Engineer: The target is an aminoglycoside acetyltransferase from the Terrabacteria group: MDIRRAQPDDFPYLKPMLLDMGFVDHPAALETRFAHFCADPFHHLFVALRAEERLGYAAVHDYGPHLRSGDRHRTAKLDDLYTRPDARRQGVGRALMRGVEAWAQTAPVRYVFWYANQREAGPAYRAMGYAAQPSGQEGYDFFEIDLGNPDLRLPHALRGS

The starting minibinder is: SDNMTPAEEREAREQFRLAFGVYNRLDKAFRRGELTPELAREVEALIQETERWLAKFPDAIQGMAAAYMLRQLERMRAVLNS

Modelled complex:
């Protein structure tokens, strides 16, 4: 299973996934918006492939540097982690998270955070080794990769590279 | 090389985590079209809390993520008050 950056020509395969994730505003503009996100330096889209079959995607939003502190506390959010229903329970989500972790190790970010439902995606993140924290939101946990804190670093650590 | 103690840094990060979690819930309600007076009050309260937090920690511990959240909340407020 291969993880790579999404490209505009992935759109026909990812469109059904984006629609299934929901909350799609102005769907007539979705293809153009997808292409812009593929090129944007503050958005990072990853696609999971088996041969030429697209099995899922991850979307990361890097909020950029602060004028005064630069990259010291630069933060990104994992906005989406999606696996096709017929490809679930095959390690696609885990492989996508390894891709996000590999990106984070080489990016100027200090933190990557996300929220997950305690009954659905949350158990999967905990099984990957991510530590759940209180979220301020009932039924959801907070998760974080802190690249400056060894205790909150990558659960499947990119050690030895 | 910043003006924050480790305790202040932990406090700022915890406040960001909790505030962004509330924001995530309000954003979902907003996107579902649940444009109620209660949502408007919660959006306003979170704007004020975020502004107080940014004033307390002027180096914006979570970088531009807090600024992004505040900008989105202000857009929600504009719609809810229209």
């Amino acid at each position: 299973m291969d993880i790579r950056r999404a490209q505009p020509d992935d759109f026909p395969y990812l469109k059904p996934m984006l629609l299934d994730m929901g909350f799609v505003d102005h769907p007539a503009a979705l293809e153009t918006r997808f292409a812009h996100f593929c090129a944007d330096p503050f958005h990072h889209l990853f696609v999971a492939l088996r041969a030429e079959e697209r099995l899922g995607y991850a979307a990361v939003h890097d909020y950029g540097p602060h004028l005064r502190s630069g990259d010291r506390h630069r933060t990104a959010k994992l906005d989406d982690l999606y696996t096709r229903p017929d490809a679930r329970r095959q390690g696609v989500g885990r492989a996508l998270m390894r891709g996000v972790e590999a990106w984070a190790q080489t990016a100027p970010v200090r933190y990557v955070f996300w929220y997950a439902n305690q009954r659905e995606a949350g158990p999967a993140y905990r099984a990957m080794g991510y530590a759940a924290q209180p979220s301020g939101q009932e039924g959801y946990d907070f998760f974080e990769i802190d690249l400056g804190n060894p205790d909150l670093r990558l659960p499947h650590a990119l050690r030895g590279s | 090389s910043d003006n924050m103690t480790p305790a202040e840094e932990r406090e700022a990060r915890e406040q960001f985590r909790l505030a962004f979690g509330v924001y995530n819930r309000l954003d979902k309600a907003f996107r579902r079209g649940e444009l109620t007076p209660e949502l408007a009050r919660e959006v306003e309260a979170l704007i004020q809390e975020t502004e107080r937090w940014l004033a307390k920690f002027p180096d914006a511990i979570q970088g531009m993520a807090a600024a992004y959240m505040l900008r989105q909340l202000e857009r929600m407020r504009a719609v809810l008050n229209s």

Analyst: The structures and binding outcomes here are all predictions, with no measurements behind them.

Engineer: My claim is that R13N+R31F binds better than the starting design. Agree or disagree?

Analyst: Disagree; it is predicted to bind far worse. Binder Arg13, in helix 1, rests against target Tyr111 and forms salt bridges with Glu144 and Asp146, while binder Arg31 lies against target Phe23 and hydrogen-bonds to its backbone. The candidate has no reliable bound structure. Asparagine lacks the charge and phenylalanine the side-chain donor, so either edit could be responsible. The start remains the working design.

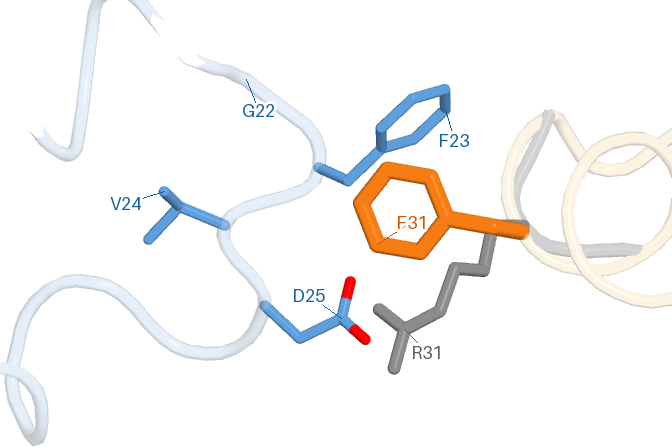
R31F is overlaid on the earlier pose near target Phe23 and Asp25, with the old side chain gray, the new one orange and target residues blue. Only one of the repeated predictions is pictured each time, with dashes for its possible hydrogen bonds; the text counts only contacts that most of the models share.

Engineer: How does D2M+V22A fare against the working design?

Analyst: It fares far worse in the prediction. Binder Asp2, in a loop, only grazes target Arg72, and binder Val22 in helix 1 just brushes target Gly136. Such faint contacts don't explain why the candidate has no convincing placement.

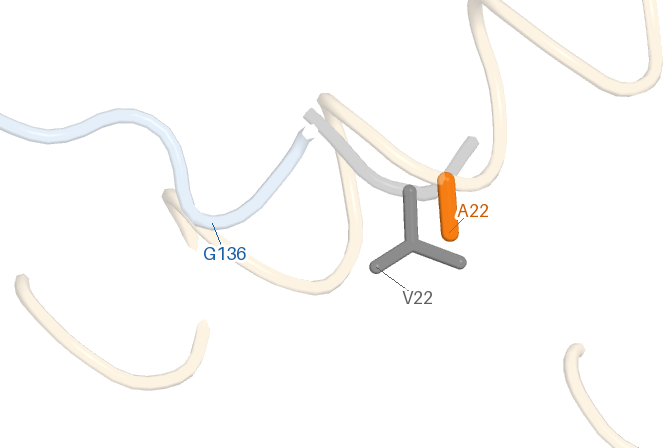
V22A is shown beside target Gly136.

Engineer: Is A65V+Y68K a gain or a loss for binding?

Analyst: A large predicted loss. In binder helix 3, Ala65 sits against target Tyr63, and binder Tyr68 lies against target His61 and Tyr63. How the candidate docks is uncertain. Branched valine may crowd a snug spot, or lysine may be a poor substitute for a ring among aromatic neighbours.

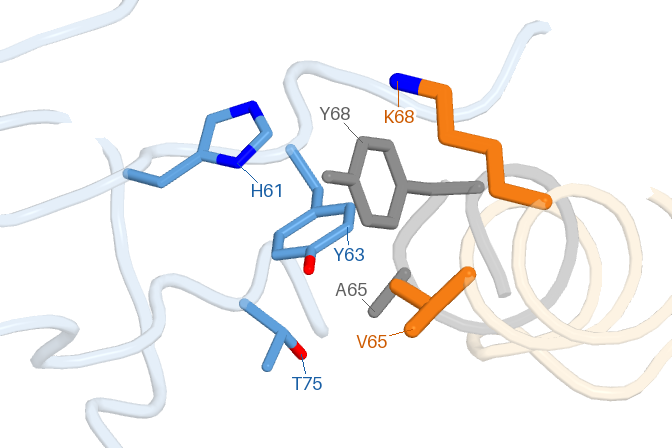
A65V+Y68K is shown with target His61, Tyr63 and Thr75.

Engineer: What is the expected effect of F20H+M64R?

Analyst: It is expected to diminish binding. Binder Phe20 nestles against Lys77, Phe113 and Tyr115 on the target's strands, and binder Met64 against target Tyr63 and His66. The new contacts can't be assigned with confidence. Both edits put polar groups where hydrophobic ones sat, which plausibly makes burial more costly.

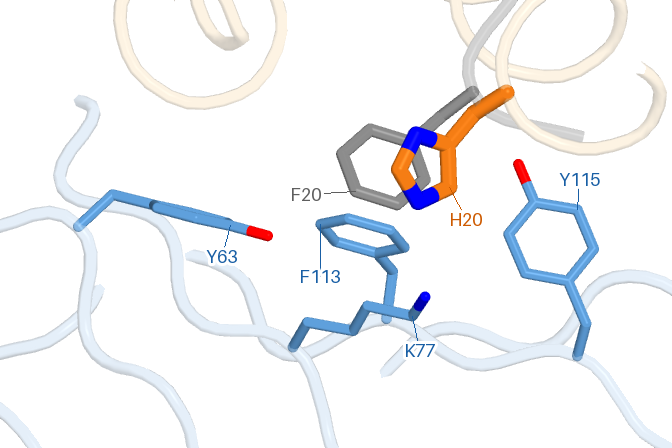
F20H is shown among target Tyr63, Lys77, Phe113 and Tyr115.

Engineer: Is F16V+R31F worth synthesizing for tighter binding?

Analyst: No, it is predicted to bind worse. Binder Phe16 leans on target Phe113, whereas the shorter valine makes no lasting contact. Binder Phe31 meets target Phe23 and Asp25 but gives up arginine's hydrogen bond. Elsewhere, binder Arg13, Pro58 and Ile61 lose their links to target Asp146, Arg68 and His73, respectively, suggesting a wider loosening.

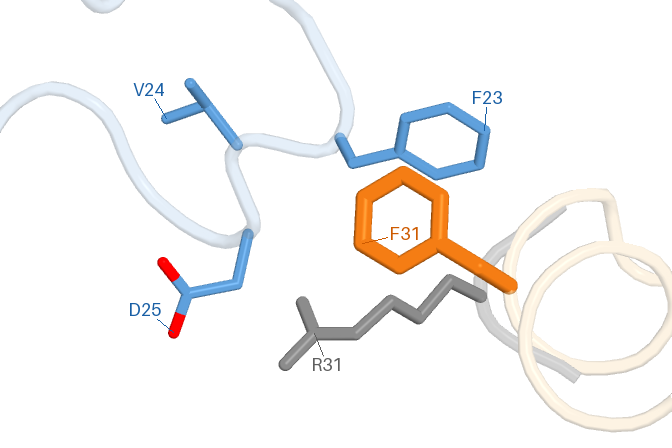
R31F is shown with target Phe23, Val24 and Asp25.

Engineer: Would the binder bind better or worse after R17A+L18G?

Analyst: Far worse, by the prediction. Binder Arg17 lies along target Gln133, Pro134 and Phe142, hydrogen-bonding to Gln133 and the Pro134 backbone, while its own backbone bonds to target Tyr115. Binder Leu18 skims the same target loop. No dependable complex emerges, perhaps because alanine lacks arginine's reach and glycine destabilizes the helix.

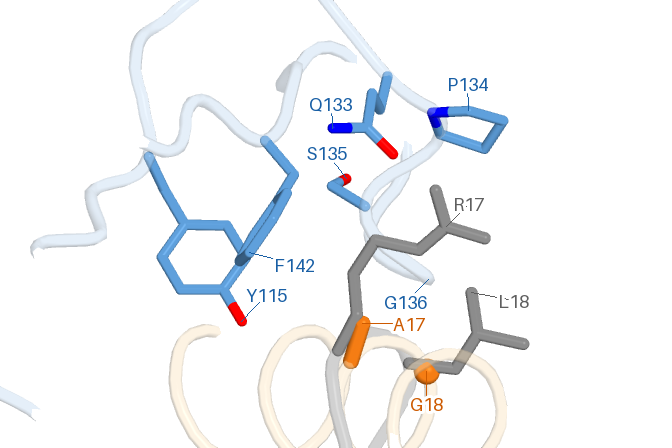
R17A+L18G is overlaid on the earlier pose beside target Tyr115, Gln133 to Gly136, and Phe142.

Engineer: I claim E9L+R17H is a better binder than the working design. Do you agree?

Analyst: I disagree; its computed binding is far worse. Binder Glu9 only brushes target Arg72, His73, Arg110 and Tyr111, though its charge may suit that basic patch. Histidine at binder position 17 is probably too short to reproduce arginine's contacts. The candidate's placement is unresolved, and neither edit can be singled out.

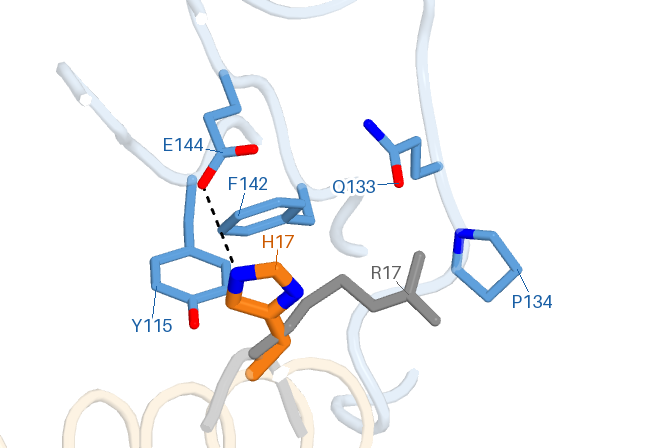
R17H is shown with target Tyr115, Gln133, Pro134 and Phe142.

Engineer: How does R17L+A65L fare?

Analyst: Far worse, as modelled, with no trustworthy bound arrangement. Leucine at binder position 17 offers hydrophobic surface but cannot make arginine's hydrogen bonds to the target loop. At binder position 65, it may be too bulky for alanine's place against target Tyr63.

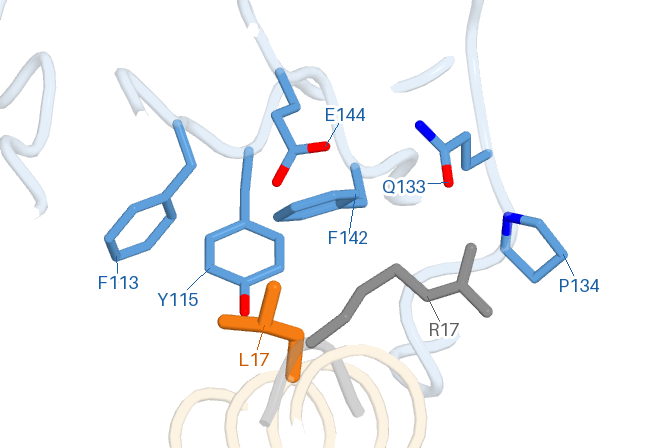
R17L is shown with target Tyr115, Gln133, Pro134 and Phe142.

Engineer: Would you call N24D+A29K a gain or a loss?

Analyst: A large predicted gain, and it becomes the working design. Binder Asn24 only grazes target Tyr115 and Gln137, but Asp24 hydrogen-bonds to Gln137, as binder Lys28 now does too. Binder Arg25 loses its backbone bond to that glutamine, and binder Arg13 its salt bridge to target Asp146.

A carboxylate is a good acceptor for a glutamine amide, so it may anchor this target loop. Binder position 29 makes no persistent contact before or after, but the edits come together, so the credit can't be divided.

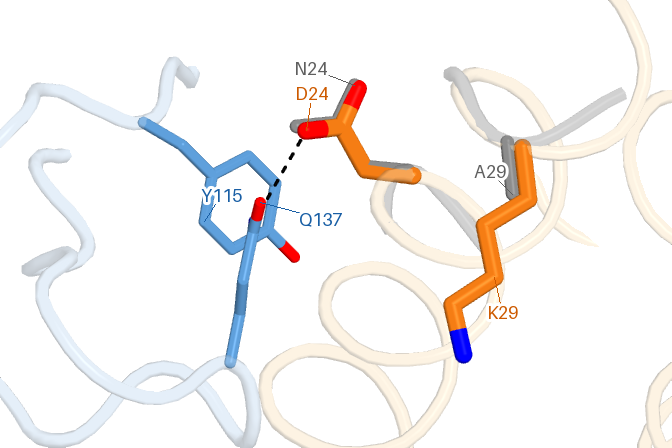
N24D+A29K is shown with target Tyr115 and Gln137.

Engineer: What effect should I expect from L18K+D24P?

Analyst: Expect sharply diminished binding. In the working design, binder Leu18 rests on target Ser135 and binder Asp24 bonds to target Gln137. The candidate finds no clear seat. Proline removes the carboxylate and tends to disrupt helices, a likely cause, though lysine's charge may also matter.

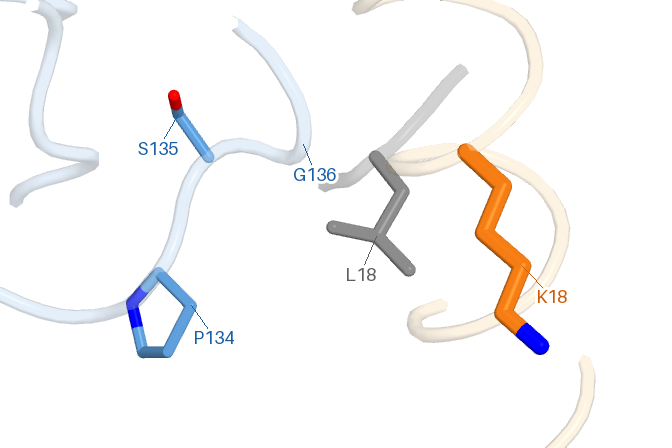
L18K is shown beside target Pro134, Ser135 and Gly136.

Engineer: If I want tighter binding, is R17N+G63A worth making?

Analyst: No, its predicted binding is far worse. Binder Asn17 keeps the backbone bond to target Tyr115 and contact with Phe142, but loses arginine's hold on Gln133 and Pro134, presumably for lack of length. Binder Gly63 skims target His73, Arg74 and Thr75, while alanine makes no stable contact. Binder Glu9 also loses a salt bridge to target Arg110, and binder Arg13 and Met64 slip off target Tyr111 and Tyr63, respectively.

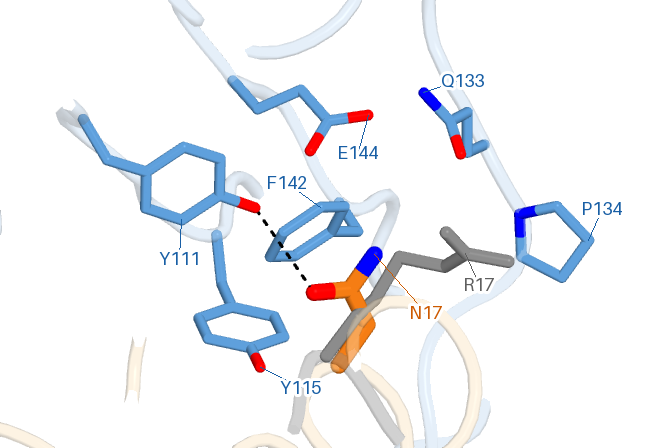
R17N is shown with target Tyr115, Gln133, Pro134 and Phe142.

Engineer: Is binding better or worse after F16Y+G63E?

Analyst: Worse, according to the prediction. Binder Tyr16 still meets target Phe113. Binder Glu63 adds hydrogen bonds to target His66 and Ser69, and binder Gln62 settles against target Thr75 and Tyr111. However, binder Asp2 and Glu9 lose salt bridges to target Arg72 and Arg110, and binder Arg17 no longer presses against target Gln133. The new contacts apparently don't repay those losses.

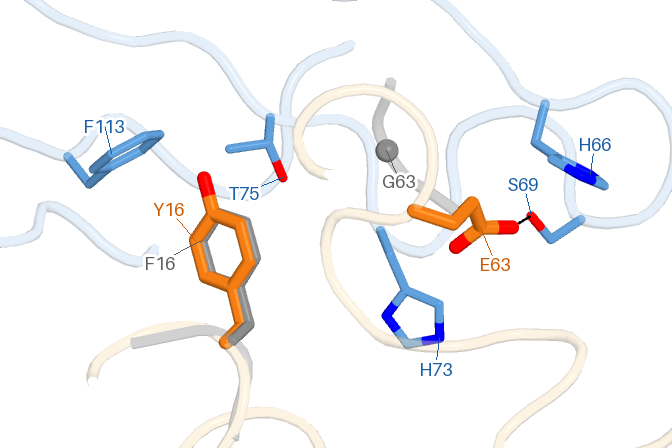
F16Y+G63E is shown near target His66, Ser69 and Phe113, with the old binder laid onto the new pose.

Engineer: Suppose I say F20M+R25V beats the working design. Agree or disagree?

Analyst: Disagree; it is computed to bind far worse, with no well-defined complex. Methionine keeps binder position 20 hydrophobic but lacks the flat ring that meets target Phe113 and Tyr115. Binder Arg25 lies against target Gln137, and valine is shorter and less suited to a helix. Either change could contribute.

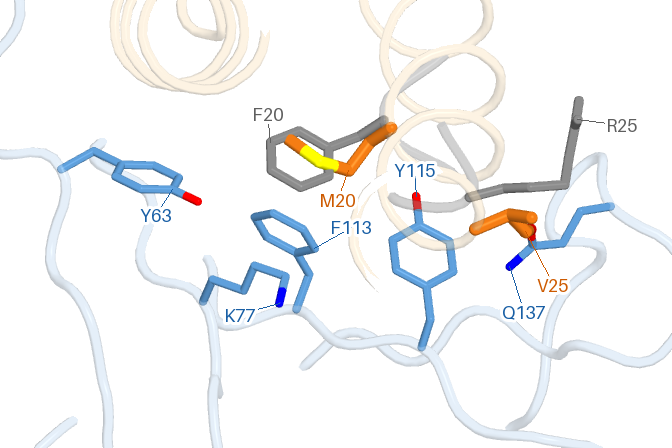
F20M+R25V is shown with target Lys77, Phe113, Tyr115 and Gln137.

Engineer: How does D24A+R25H fare by comparison?

Analyst: It is predicted to fare far worse. Both binder positions contact target Gln137 in the working design. Alanine cannot make aspartate's hydrogen bond, and histidine may fit differently from arginine. A weakened hold on that loop is only an inference, since the candidate can't be placed reliably.

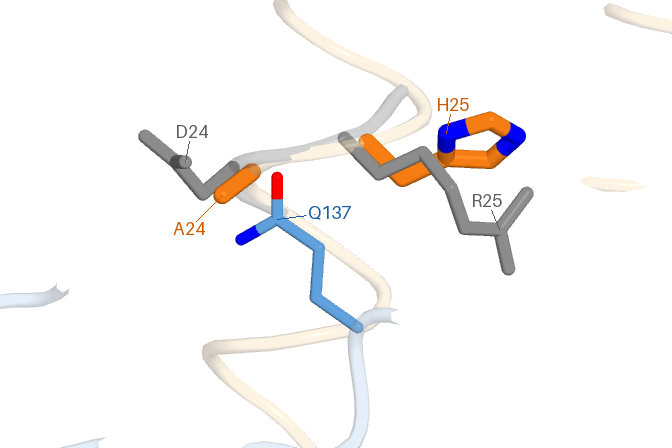
D24A+R25H is overlaid on the earlier pose beside target Gln137.

Engineer: Does F16Y+Y68R come out as a gain or a loss?

Analyst: A large computed loss, leaving the binding mode uncertain. Tyrosine at binder position 16 can still reach target Phe113, as in F16Y+G63E. That casts suspicion on removing binder Tyr68's ring from target His61 and Tyr63, but both candidates carrying F16Y lose, so its hydroxyl isn't cleared.

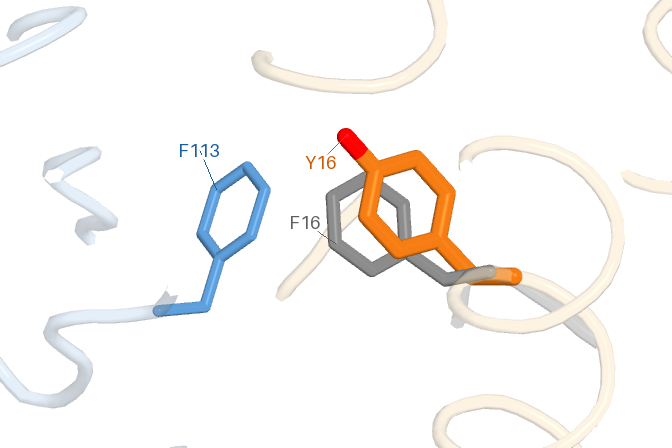
F16Y is overlaid on the earlier pose next to target Phe113.

Engineer: What is L18K+Q62E expected to do to binding?

Analyst: It is expected to diminish it greatly. Binder Leu18 contacts target Ser135, while binder Gln62, in a loop, touches and hydrogen-bonds to target His66. No credible docking results. Both edits put charges at neutral contact positions, where shedding water may cost more than they gain.

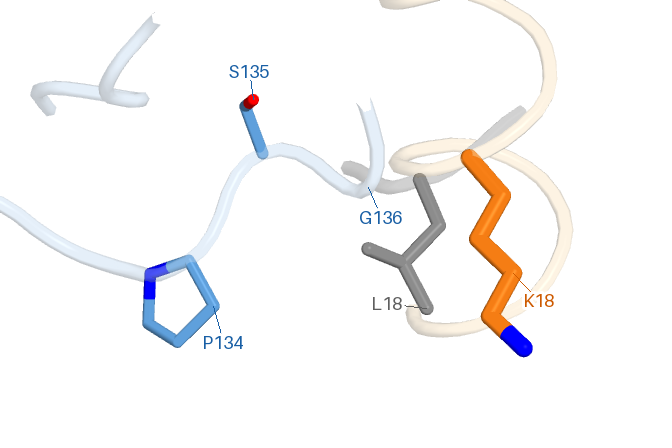
L18K is shown with target Pro134, Ser135 and Gly136.

Engineer: Would E14D+R25G be worth synthesizing?

Analyst: Yes, likely; it is predicted to bind better and becomes the working design. Binder position 14 has no regular target contact with either side chain. Binder Gly25 only brushes target Gln137, where arginine sat against it. Binder Lys28 gains packing against target Tyr140, while binder Asp2 loses its salt bridge to target Arg72. The helix may settle differently, but these contacts don't clearly explain the gain or assign it to one edit.

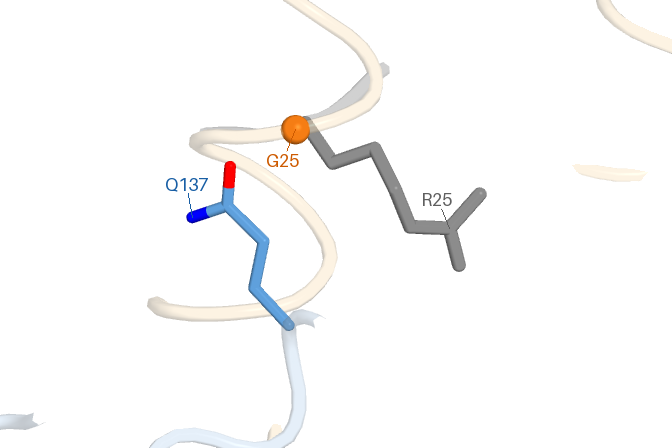
R25G is shown beside target Gln137.

Engineer: Would binding be better or worse after F20I+G25Y?

Analyst: Far worse, as predicted, with no settled position on the target. Branched isoleucine replaces binder Phe20's ring against target Lys77, Phe113 and Tyr115, and may fit that surface poorly. Tyrosine at binder position 25 could also crowd target Gln137, which glycine hardly reaches.

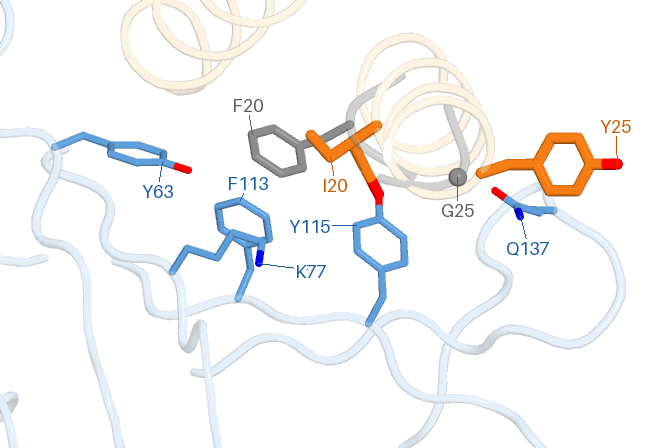
F20I+G25Y is shown with target Lys77, Phe113, Tyr115 and Gln137.

Engineer: Which design is best overall?

Analyst: The one carrying E14D+N24D+R25G+A29K, which has a confidently modelled interface and is predicted to bind far better than the start: SDNMTPAEEREARDQFRLAFGVYDGLDKKFRRGELTPELAREVEALIQETERWLAKFPDAIQGMAAAYMLRQLERMRAVLNS

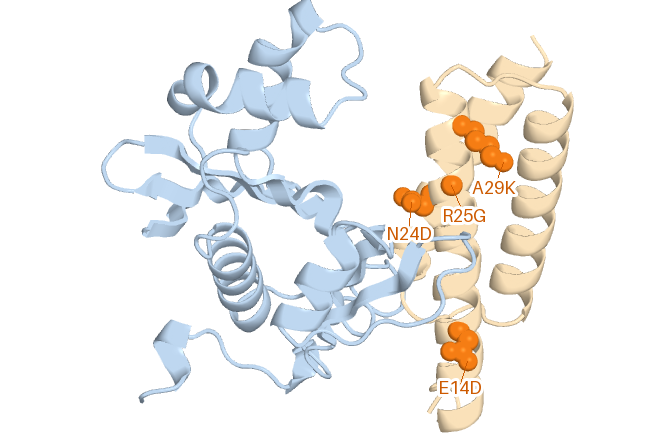
The whole final complex is shown with the target pale blue, the binder pale orange and side chains that differ from the start as orange spheres.

Engineer: What does this target want from a binder?

Analyst: The predictions favor aromatic rings against the target's strands: binder Phe16 on target Phe113, binder Phe20 on target Lys77, Phe113 and Tyr115, and binder Tyr68 on target His61 and Tyr63. The binder's hydrophobic Met64 and small Ala65 complete the packing around that target tyrosine.

They also favor polar side chains with suitable reach. Binder Arg17 spans target Gln133, Pro134 and Phe142, binder Asp24 and Lys28 hydrogen-bond to target Gln137, and that lysine also engages target Tyr140. Binder Arg13 and Asp59 pair with target Glu144 and Arg68, while binder position 25 can do without a side chain.

They disfavor candidates that shorten binder Arg17, replace those rings, enlarge Ala65, put charge at Leu18 or Met64, or swap Asp24 for alanine or proline. Because the edits all come in pairs, each single-position preference is an inference, best supported at binder Arg17 and Phe20, where varied replacements all accompany weaker predicted binding.